Swapping residues in an antibody Fv against a barstar family protein

The starting design is an antibody Fv that sits with both variable domains against a barstar family protein from Gammaproteobacteria. Nobody has measured binding here: every structure and every outcome below is a computational prediction.

Target sequence: MNKYTIDCVDFETELDFWNGYLAIVEPDGSEFFGKNLDAFWDALSAGGPGYPGDESSVIEVVNTETIRRFRDGNFYRALIKVAEDLNSEPFSSVRLVIR

Starting design: VH: EVQLQESGPSLVKPSQTLSLTCSVTGDSSRKVVWSWIRKFPGNKLEYMGYIFYSGDTYYHPSLKSRISITRDTSKNQYYLQLNSVTTEDTATYYCASGPLEVWGAGTTVTVSS VL: DIVLTQSPATLSVTPGDSVSLSCRASQSVRKMLHWYQQKSHESPRLLIKYANTLVSGIPSRFSGSGSGTDFTLSINSVETEDFGMYFCQQAYNNVRTFGGGTKLEIK

Predicted structure:
Amino acid sequence: MNKYTIDCVDFETELDFWNGYLAIVEPDGSEFFGKNLDAFWDALSAGGPGYPGDESSVIEVVNTETIRRFRDGNFYRALIKVAEDLNSEPFSSVRLVIR
Amino acid sequence: EVQLQESGPSLVKPSQTLSLTCSVTGDSSRKVVWSWIRKFPGNKLEYMGYIFYSGDTYYHPSLKSRISITRDTSKNQYYLQLNSVTTEDTATYYCASGPLEVWGAGTTVTVSS
Amino acid sequence: DIVLTQSPATLSVTPGDSVSLSCRASQSVRKMLHWYQQKSHESPRLLIKYANTLVSGIPSRFSGSGSGTDFTLSINSVETEDFGMYFCQQAYNNVRTFGGGTKLEIK
Repeated sequence: MNKYTIDCVDFETELDFWNGYLAIVEPDGSEFFGKNLDAFWDALSAGGPGYPGDESSVIEVVNTETIRRFRDGNFYRALIKVAEDLNSEPFSSVRLVIR
Repeated sequence: EVQLQESGPSLVKPSQTLSLTCSVTGDSSRKVVWSWIRKFPGNKLEYMGYIFYSGDTYYHPSLKSRISITRDTSKNQYYLQLNSVTTEDTATYYCASGPLEVWGAGTTVTVSS
Repeated sequence: DIVLTQSPATLSVTPGDSVSLSCRASQSVRKMLHWYQQKSHESPRLLIKYANTLVSGIPSRFSGSGSGTDFTLSINSVETEDFGMYFCQQAYNNVRTFGGGTKLEIK
């Protein structure tokens, strides 16, 4: 079980969020990761580029006040939806926790 | 564009409280986090702490007993208060926005009798 | 606290030289390592984020590399405006420590 913490305190742009994910998780296929919510879902749910690896993972996202401003709140809402969908998947090896 | 300017006393006596103001001008509507950093003689940098626009704070553990970071959103100002200063608090003090991407010009504070 | 050790403390070079500055962390910070430049009488300027991501507006002669505990800032063909202090800073945990700095000076 791998545990990763993505601390959003330093994030000013969506690109910061994606680069922070890549920097802390260091996943396989980072160079092909699309750096968007669809690519993130694909990576975490189906093992596409950016996948955390074969070992089970918990990804915790903290200090999210910064990212709540992206897309007038729609980025954060979409991230919550990704987390809910992952946590409801019967075969998911990845848990996403948004605080 | 966001611009930051520190202001406050340049000389403070030991045991007193150091109070600094960070004044923010320009479009700060996308900035959520405001930080204080200091640079000691000898070029050592210390991240002192930050405040969210919401008012929530974080303080470096070594300063937690003496530091207070506050804000007045109606004046677009952020404040540093450091109690019980010693000569070891002599430094250049910076405020920064979006942790460490936009910095003020800095203000040098000397702690001396 | 995660201690960042920068070396060398001072690096004397001629404009046009290519240089590498080292930052070593006391424990793994993954790629959560940022680089700053501070020229005399100026505030710090962010150069590199996440070990190797060049900040917009920073010249391409700057690059970063490394992961875990060993990191390098490279300047290809140093220019006269590049002289000053260089700091690394970890963002792996809340303490947000800085390295002691490397002074880049004209030979």

Numbering runs sequentially along each chain, so it may differ from standard antibody schemes. The heavy chain covers target Val9, Asp10, Glu12 and Asn63, plus the helical residues Glu65, Thr66 and Arg69. The light chain lies along the target helix carrying Asp16, Asn19, Gly20, Ala23 and Ile24, reaches Glu26 just beyond it, and also meets Asp7 and Asp10. The site is thus largely acidic, with some nonpolar patches. Each mutant is built on the best design so far, the incumbent, and compared with it.

Mutant 1. The swap is heavy-chain D56R, in CDR-H2, where the aspartate sits close to the like charge of target Glu65. Predicted affinity increases sharply, and this becomes the incumbent. Arg56 forms a salt bridge with Glu65 and a hydrogen bond to target Asn63. Heavy-chain Ser54 gives up its hydrogen bonding to Glu65, but turning a repulsion into an attraction probably more than pays for that.

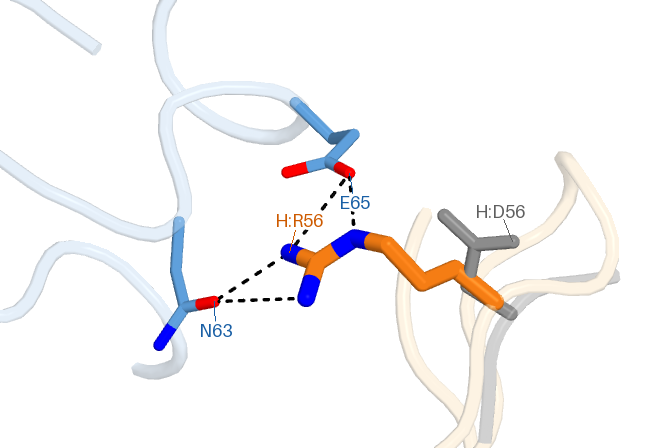
Heavy-chain D56R beside target Asn63 and Glu65, with the old side chain in gray, the new one in orange and target residues in blue. Here and below, any dashes link polar atoms that lie close in one sampled model; some don't hold up in repeat predictions, and the text doesn't count them.

Mutant 2. Light-chain R30L changes a CDR-L1 arginine that hydrogen bonds to the backbone of target Ile24 and Val25, lies against Ile24 and Glu26, and pairs with the Glu26 charge. The mutant ranks far lower, so Arg30 stays. The model can no longer place the Fv reliably. Leucine has neither a charge nor a side-chain hydrogen bond donor, and the carbonyls at this helix end seem to need a polar partner.

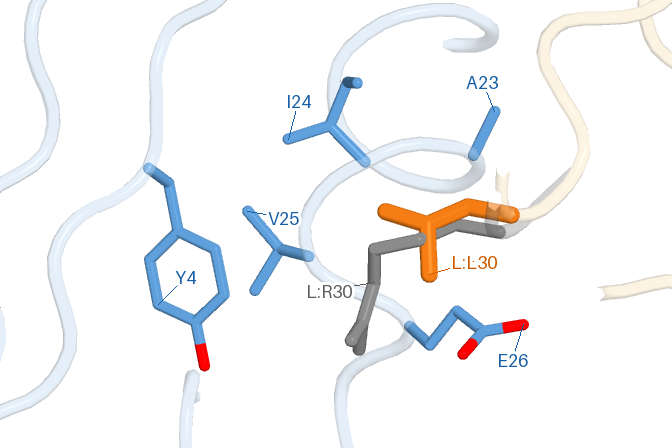
Light-chain R30L with target Tyr4, Ala23, Ile24, Val25 and Glu26.

Mutant 3. In CDR-H3, heavy-chain P99G replaces a proline resting against target Asp10 and Glu12. The result is a large increase in predicted affinity, and the swap is carried forward. Gly99 makes a backbone hydrogen bond to Glu12. Proline has no backbone NH to donate, so glycine plausibly helps both by supplying one and by letting the loop adjust. Elsewhere, heavy-chain Glu101 now lies near target Asp16 instead of Glu12, and light-chain Tyr50 gains a hydrogen bond to the Asp16 backbone.

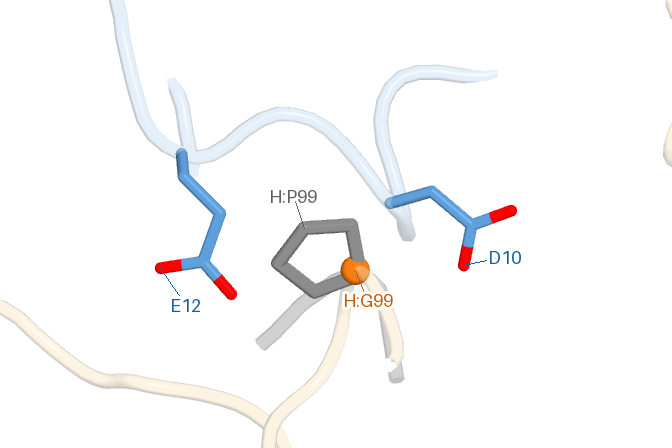
Heavy-chain P99G next to target Asp10 and Glu12.

Mutant 4. Light-chain R30S puts a small polar residue in place of the arginine that engages target Ile24, Val25 and Glu26. Predicted affinity decreases steeply, and the incumbent stands. Ser30 makes no lasting contact with the target, and the Fv shifts its position. Taken with the leucine result, this suggests that polarity alone is insufficient: the side chain probably needs length, positive charge or both.

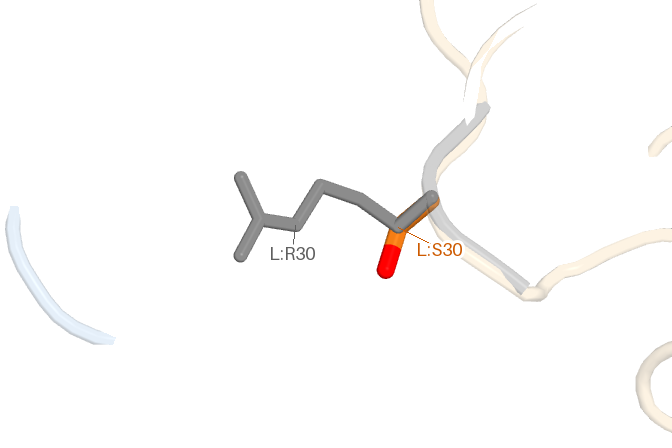
Light-chain R30S with the old binder laid onto the new pose, where no target residue is close enough to be drawn.

Mutant 5. Heavy-chain K31Y, in CDR-H1, replaces a lysine that forms a salt bridge with target Glu12. The ranking is essentially unchanged, and the swap is not adopted. Tyr31 leans on Glu12, heavy-chain Arg30 picks up a hydrogen bond to the Glu12 backbone, and heavy-chain Glu101 comes near that same acid. Either these changes cancel or the salt bridge contributes little.

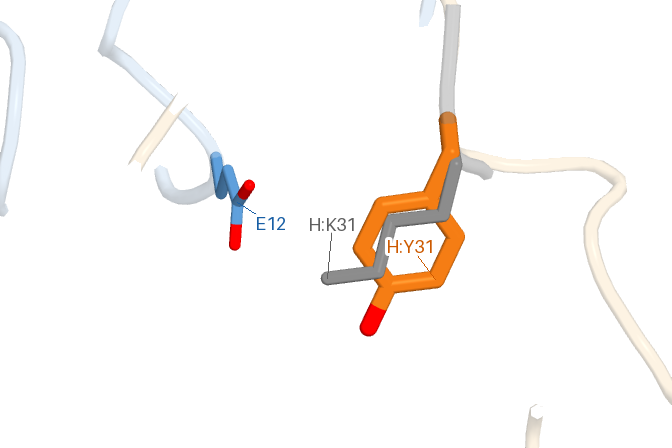
Heavy-chain K31Y alongside target Glu12.

Mutant 6. Light-chain Y50Q alters the CDR-L2 tyrosine that covers target Asn19, Gly20 and Ala23 and hydrogen bonds to the Asp16 backbone. This one ranks far below the incumbent and is dropped. No dependable binding arrangement emerges. Glycine and alanine leave a shallow patch on the target helix that suits a flat ring, and a flexible, polar glutamine presumably covers it poorly.

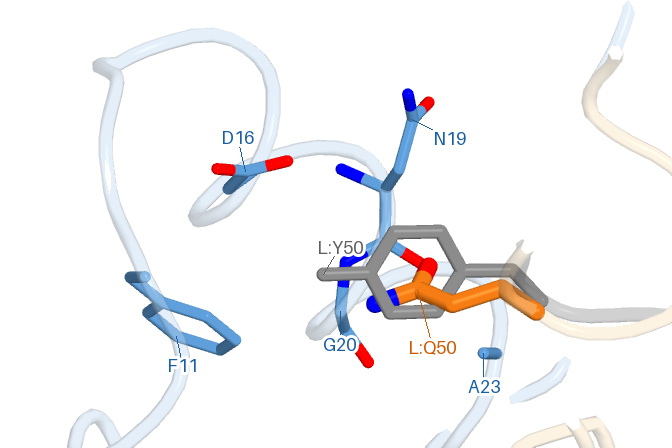
Light-chain Y50Q laid onto the earlier design's pose, with target Phe11, Asp16, Asn19, Gly20 and Ala23.

Mutant 7. With light-chain R30K, lysine replaces the arginine bonded to the target Ile24 and Val25 backbone and to Glu26. Predicted affinity holds about steady, and arginine is retained. Lys30 still touches Ile24 and hydrogen bonds to its backbone, but lacks the Val25 bond and the Glu26 salt bridge. Light-chain Lys31 also leaves Glu26, light-chain Tyr50 loses its bond to target Asp16, and heavy-chain Glu101 moves against target Glu12. Since lysine serves where leucine and serine do not, the likely requirement is a long, positive side chain that reaches the Ile24 carbonyl.

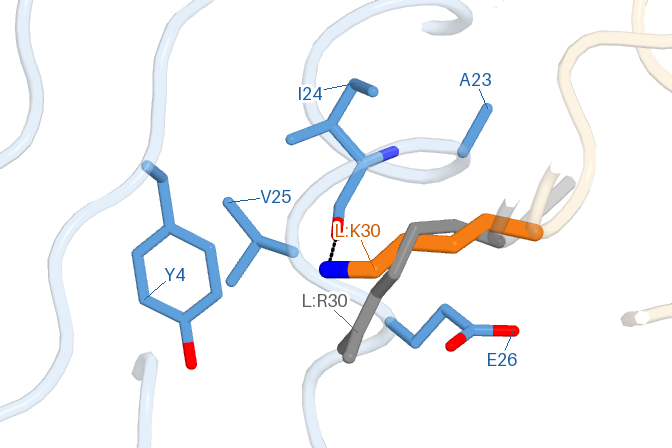
Light-chain R30K near target Tyr4, Ala23, Ile24, Val25 and Glu26.

Mutant 8. Heavy-chain Y50L and light-chain A91I come together. The CDR-H2 tyrosine rests on target Val9, while the CDR-L3 alanine only grazes target Asp10. The pair ranks lower, and neither swap is kept. Leu50 still meets Val9, and Ile91 remains at the fringe of Asp10. However, heavy-chain Val33 loses Val9, light-chain Tyr50 loses its bond to target Asp16, and heavy-chain Glu101 approaches target Glu12. Looser packing around Val9 could be the cause, but the decrease cannot be assigned to either swap alone.

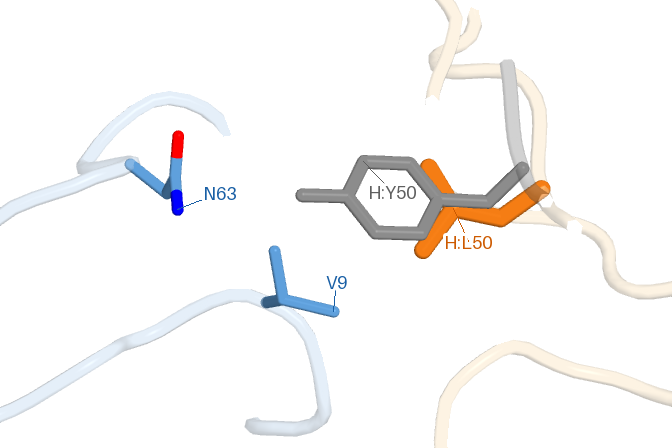
Heavy-chain Y50L with target Val9 and Asn63.

Mutant 9. This combines heavy-chain R30S and heavy-chain E101S. That arginine, in CDR-H1, just brushes target Arg69 and Phe70, and the CDR-H3 glutamate sits near the like charge of target Asp16. Predicted affinity increases, making the double mutant the new incumbent. Ser30 has no persistent target contact, while Ser101 hydrogen bonds to target Glu12. Trading an acid for a hydrogen bond donor is a reasonable explanation on this surface, but removing an arginine from beside Arg69 may help too, and the two swaps are not tested separately.

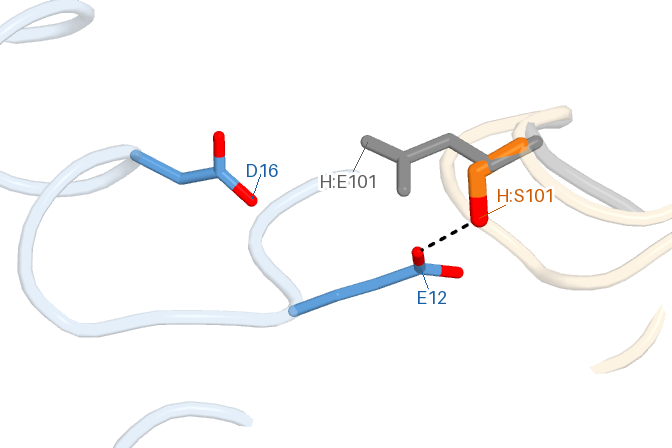
Heavy-chain E101S between target Glu12 and Asp16.

Mutant 10. Heavy-chain K31Y and light-chain R30K are now paired on the updated incumbent. The old lysine bridges to target Glu12, and the old arginine holds target Ile24, Val25 and Glu26. The mutant ranks about level, so nothing changes hands. Tyr31 lies against Glu12, while Lys30 bonds to the Ile24 backbone and touches Ile24 and Glu26. Heavy-chain Phe52 loses target Val9, and light-chain Lys31 loses Glu26. Two swaps that were neutral separately appear to stay neutral together.

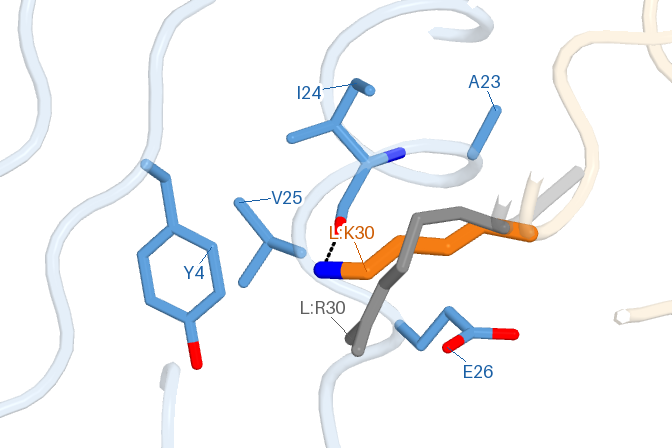
Light-chain R30K in the pairing with heavy-chain K31Y, showing target Tyr4, Ala23, Ile24, Val25 and Glu26.

Mutant 11. Light-chain Y50F removes the hydroxyl from the tyrosine that bonds to the target Asp16 backbone and lies across Asn19, Gly20 and Ala23. There is no appreciable change in predicted affinity, and Tyr50 remains. Phe50 loses the hydrogen bond but covers the same patch, also contacting target Phe11 and Asp16. Set against the glutamine result, this points to the aromatic ring as the important feature and the hydroxyl as optional.

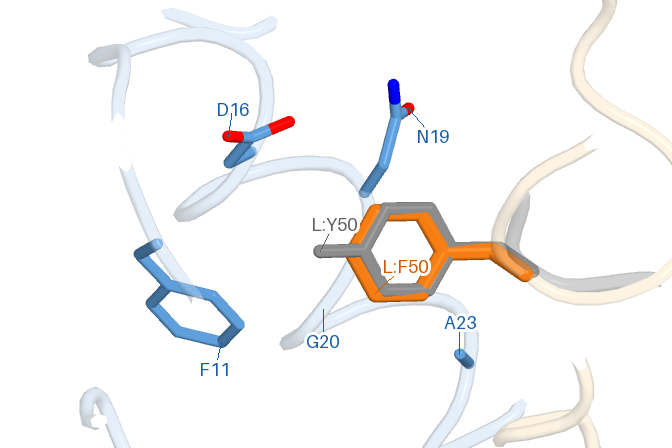
Light-chain Y50F over target Phe11, Asp16, Asn19, Gly20 and Ala23.

Mutant 12. Light-chain R30K is joined by light-chain N94Q. Arg30 engages target Ile24, Val25 and Glu26 as before, and Asn94, in CDR-L3, makes only glancing contact with target Asp7. The ranking stays much the same, and the incumbent is kept. Lys30 preserves the Ile24 backbone bond and touches Ile24 and Glu26, though light-chain Lys31 again leaves Glu26. Gln94 finds no stable partner, which fits a position at the edge of the site.

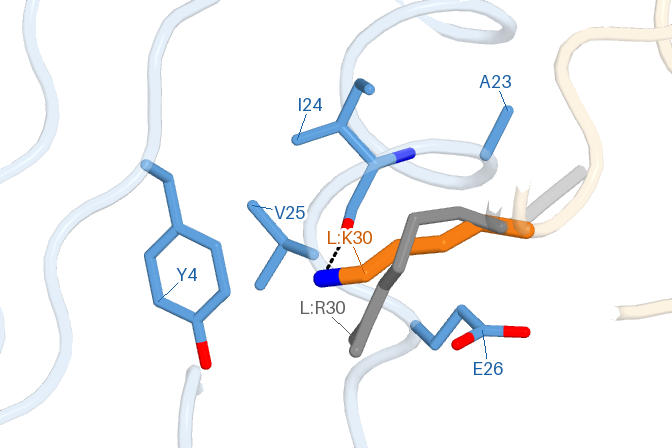
Light-chain R30K in the pairing with light-chain N94Q, showing target Tyr4, Ala23, Ile24, Val25 and Glu26.

Mutant 13. Light-chain R96A shortens the CDR-L3 arginine that forms a salt bridge with target Asp10. A large decrease in predicted affinity follows, so Arg96 stays. The model does not settle on a trustworthy complex. Alanine gives up both charge and bulk, and either loss could be responsible.

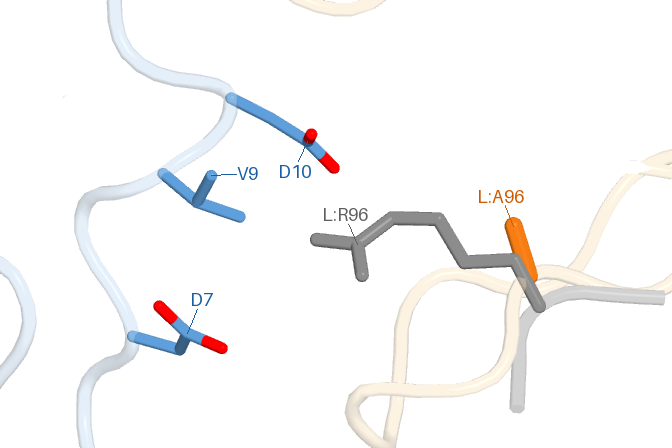
Light-chain R96A laid onto the earlier design's pose, with target Asp7, Val9 and Asp10.

Mutant 14. The swaps are light-chain R30K and light-chain V95T. The arginine contacts target Ile24, Val25 and Glu26, whereas the CDR-L3 valine has no regular contact with the target. This mutant roughly ties with the incumbent and is not carried forward. Lys30 again touches Ile24 and bonds to its backbone, and Thr95 stays off the target. Heavy-chain Val32 gains contact with target Glu65, while light-chain Lys31 loses Glu26. The preserved Ile24 bond and the similar shapes of valine and threonine probably explain the small effect.

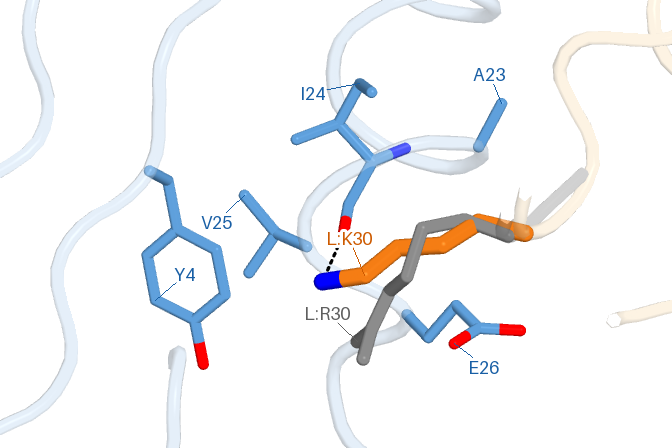
Light-chain R30K in the pairing with light-chain V95T, showing target Tyr4, Ala23, Ile24, Val25 and Glu26.

Mutant 15. Light-chain K49N changes a framework lysine that forms a salt bridge with target Asp16. Predicted affinity is about the same, and the lysine is retained. Asn49 hardly reaches Asp16, so the bridge is gone at no evident cost. The contacts do not show why, though salt bridges often add little when water can satisfy both partners.

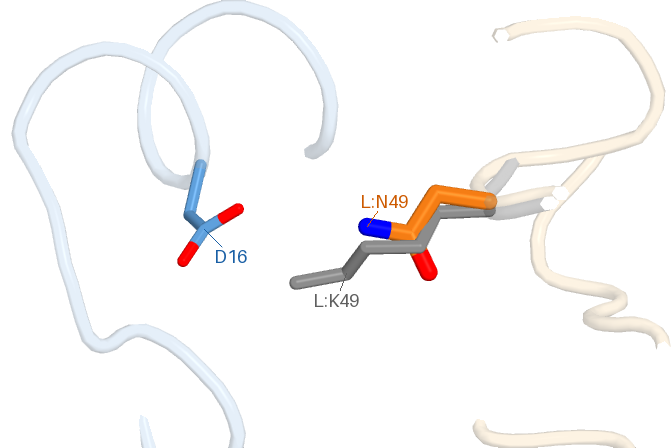
Light-chain K49N beside target Asp16.

Mutant 16. Light-chain R96I places a branched, nonpolar side chain where the arginine pairs with target Asp10. It ranks far lower and is set aside. As with alanine, the placement of the Fv becomes uncertain. Added nonpolar bulk does not compensate, which suggests that Asp10 needs the charge and reach of the arginine.

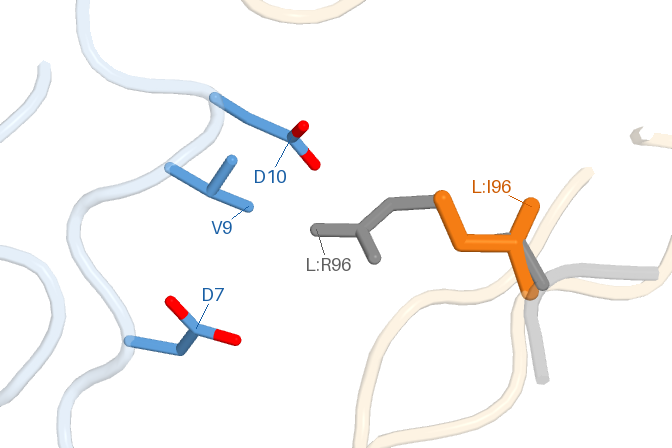
Light-chain R96I laid onto the earlier design's pose, with target Asp7, Val9 and Asp10.

Mutant 17. Heavy-chain K31S substitutes serine for the lysine paired with target Glu12. The ranking shows no real movement, and the incumbent holds. Ser31 leaves Glu12 and only skims target Arg69. Lysine, tyrosine and serine all perform similarly here, perhaps because CDR-H3 already supplies Glu12 with hydrogen bonds.

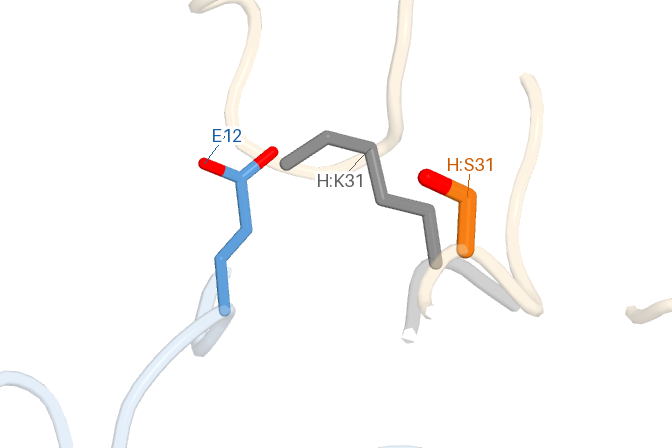
Heavy-chain K31S near target Glu12.

The best design overall is mutant 9, which carries heavy-chain R30S, D56R, P99G and E101S with the original light chain. It ranks far higher than the start, and its interface is predicted with confidence.

Final design: VH: EVQLQESGPSLVKPSQTLSLTCSVTGDSSSKVVWSWIRKFPGNKLEYMGYIFYSGRTYYHPSLKSRISITRDTSKNQYYLQLNSVTTEDTATYYCASGGLSVWGAGTTVTVSS VL: DIVLTQSPATLSVTPGDSVSLSCRASQSVRKMLHWYQQKSHESPRLLIKYANTLVSGIPSRFSGSGSGTDFTLSINSVETEDFGMYFCQQAYNNVRTFGGGTKLEIK

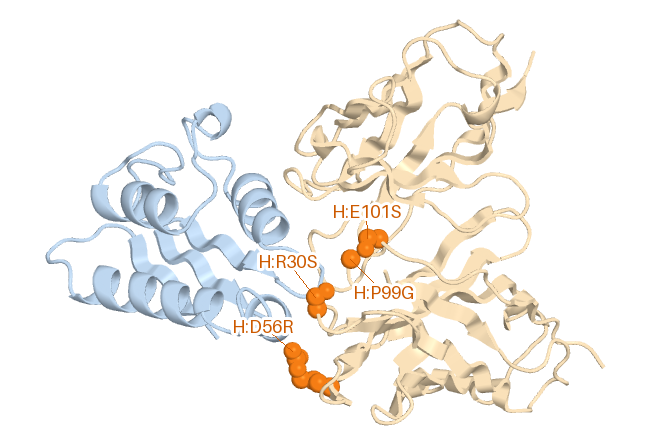
The whole final complex, with the target in pale blue, the binder in pale orange and the side chains that differ from the start as orange spheres.

For this target, the predictions favor positive side chains at particular spots: arginine at heavy-chain 56 for target Glu65 and Asn63, arginine at light-chain 96 for target Asp10, and arginine or lysine at light-chain 30 for the target Ile24 backbone. They favor an aromatic ring, tyrosine or phenylalanine, at light-chain 50 over target Asn19, Gly20 and Ala23. Target Glu12 appears to suit small, neutral hydrogen bond donors in CDR-H3, supplied by the backbone of heavy-chain Gly99 and by heavy-chain Ser97 and Ser101, although the evidence for Ser101 comes from a paired swap.

Salt bridges are not equally valuable in the model, since those at heavy-chain 31 and light-chain 49 can go with little effect. The predictions argue against binder acids facing target acids, proline at heavy-chain 99, short or nonpolar residues at light-chain 30 and 96, and losing the ring at light-chain 50. More tentatively, they favor leaving the packing of heavy-chain Val33 and Tyr50 around target Val9 intact.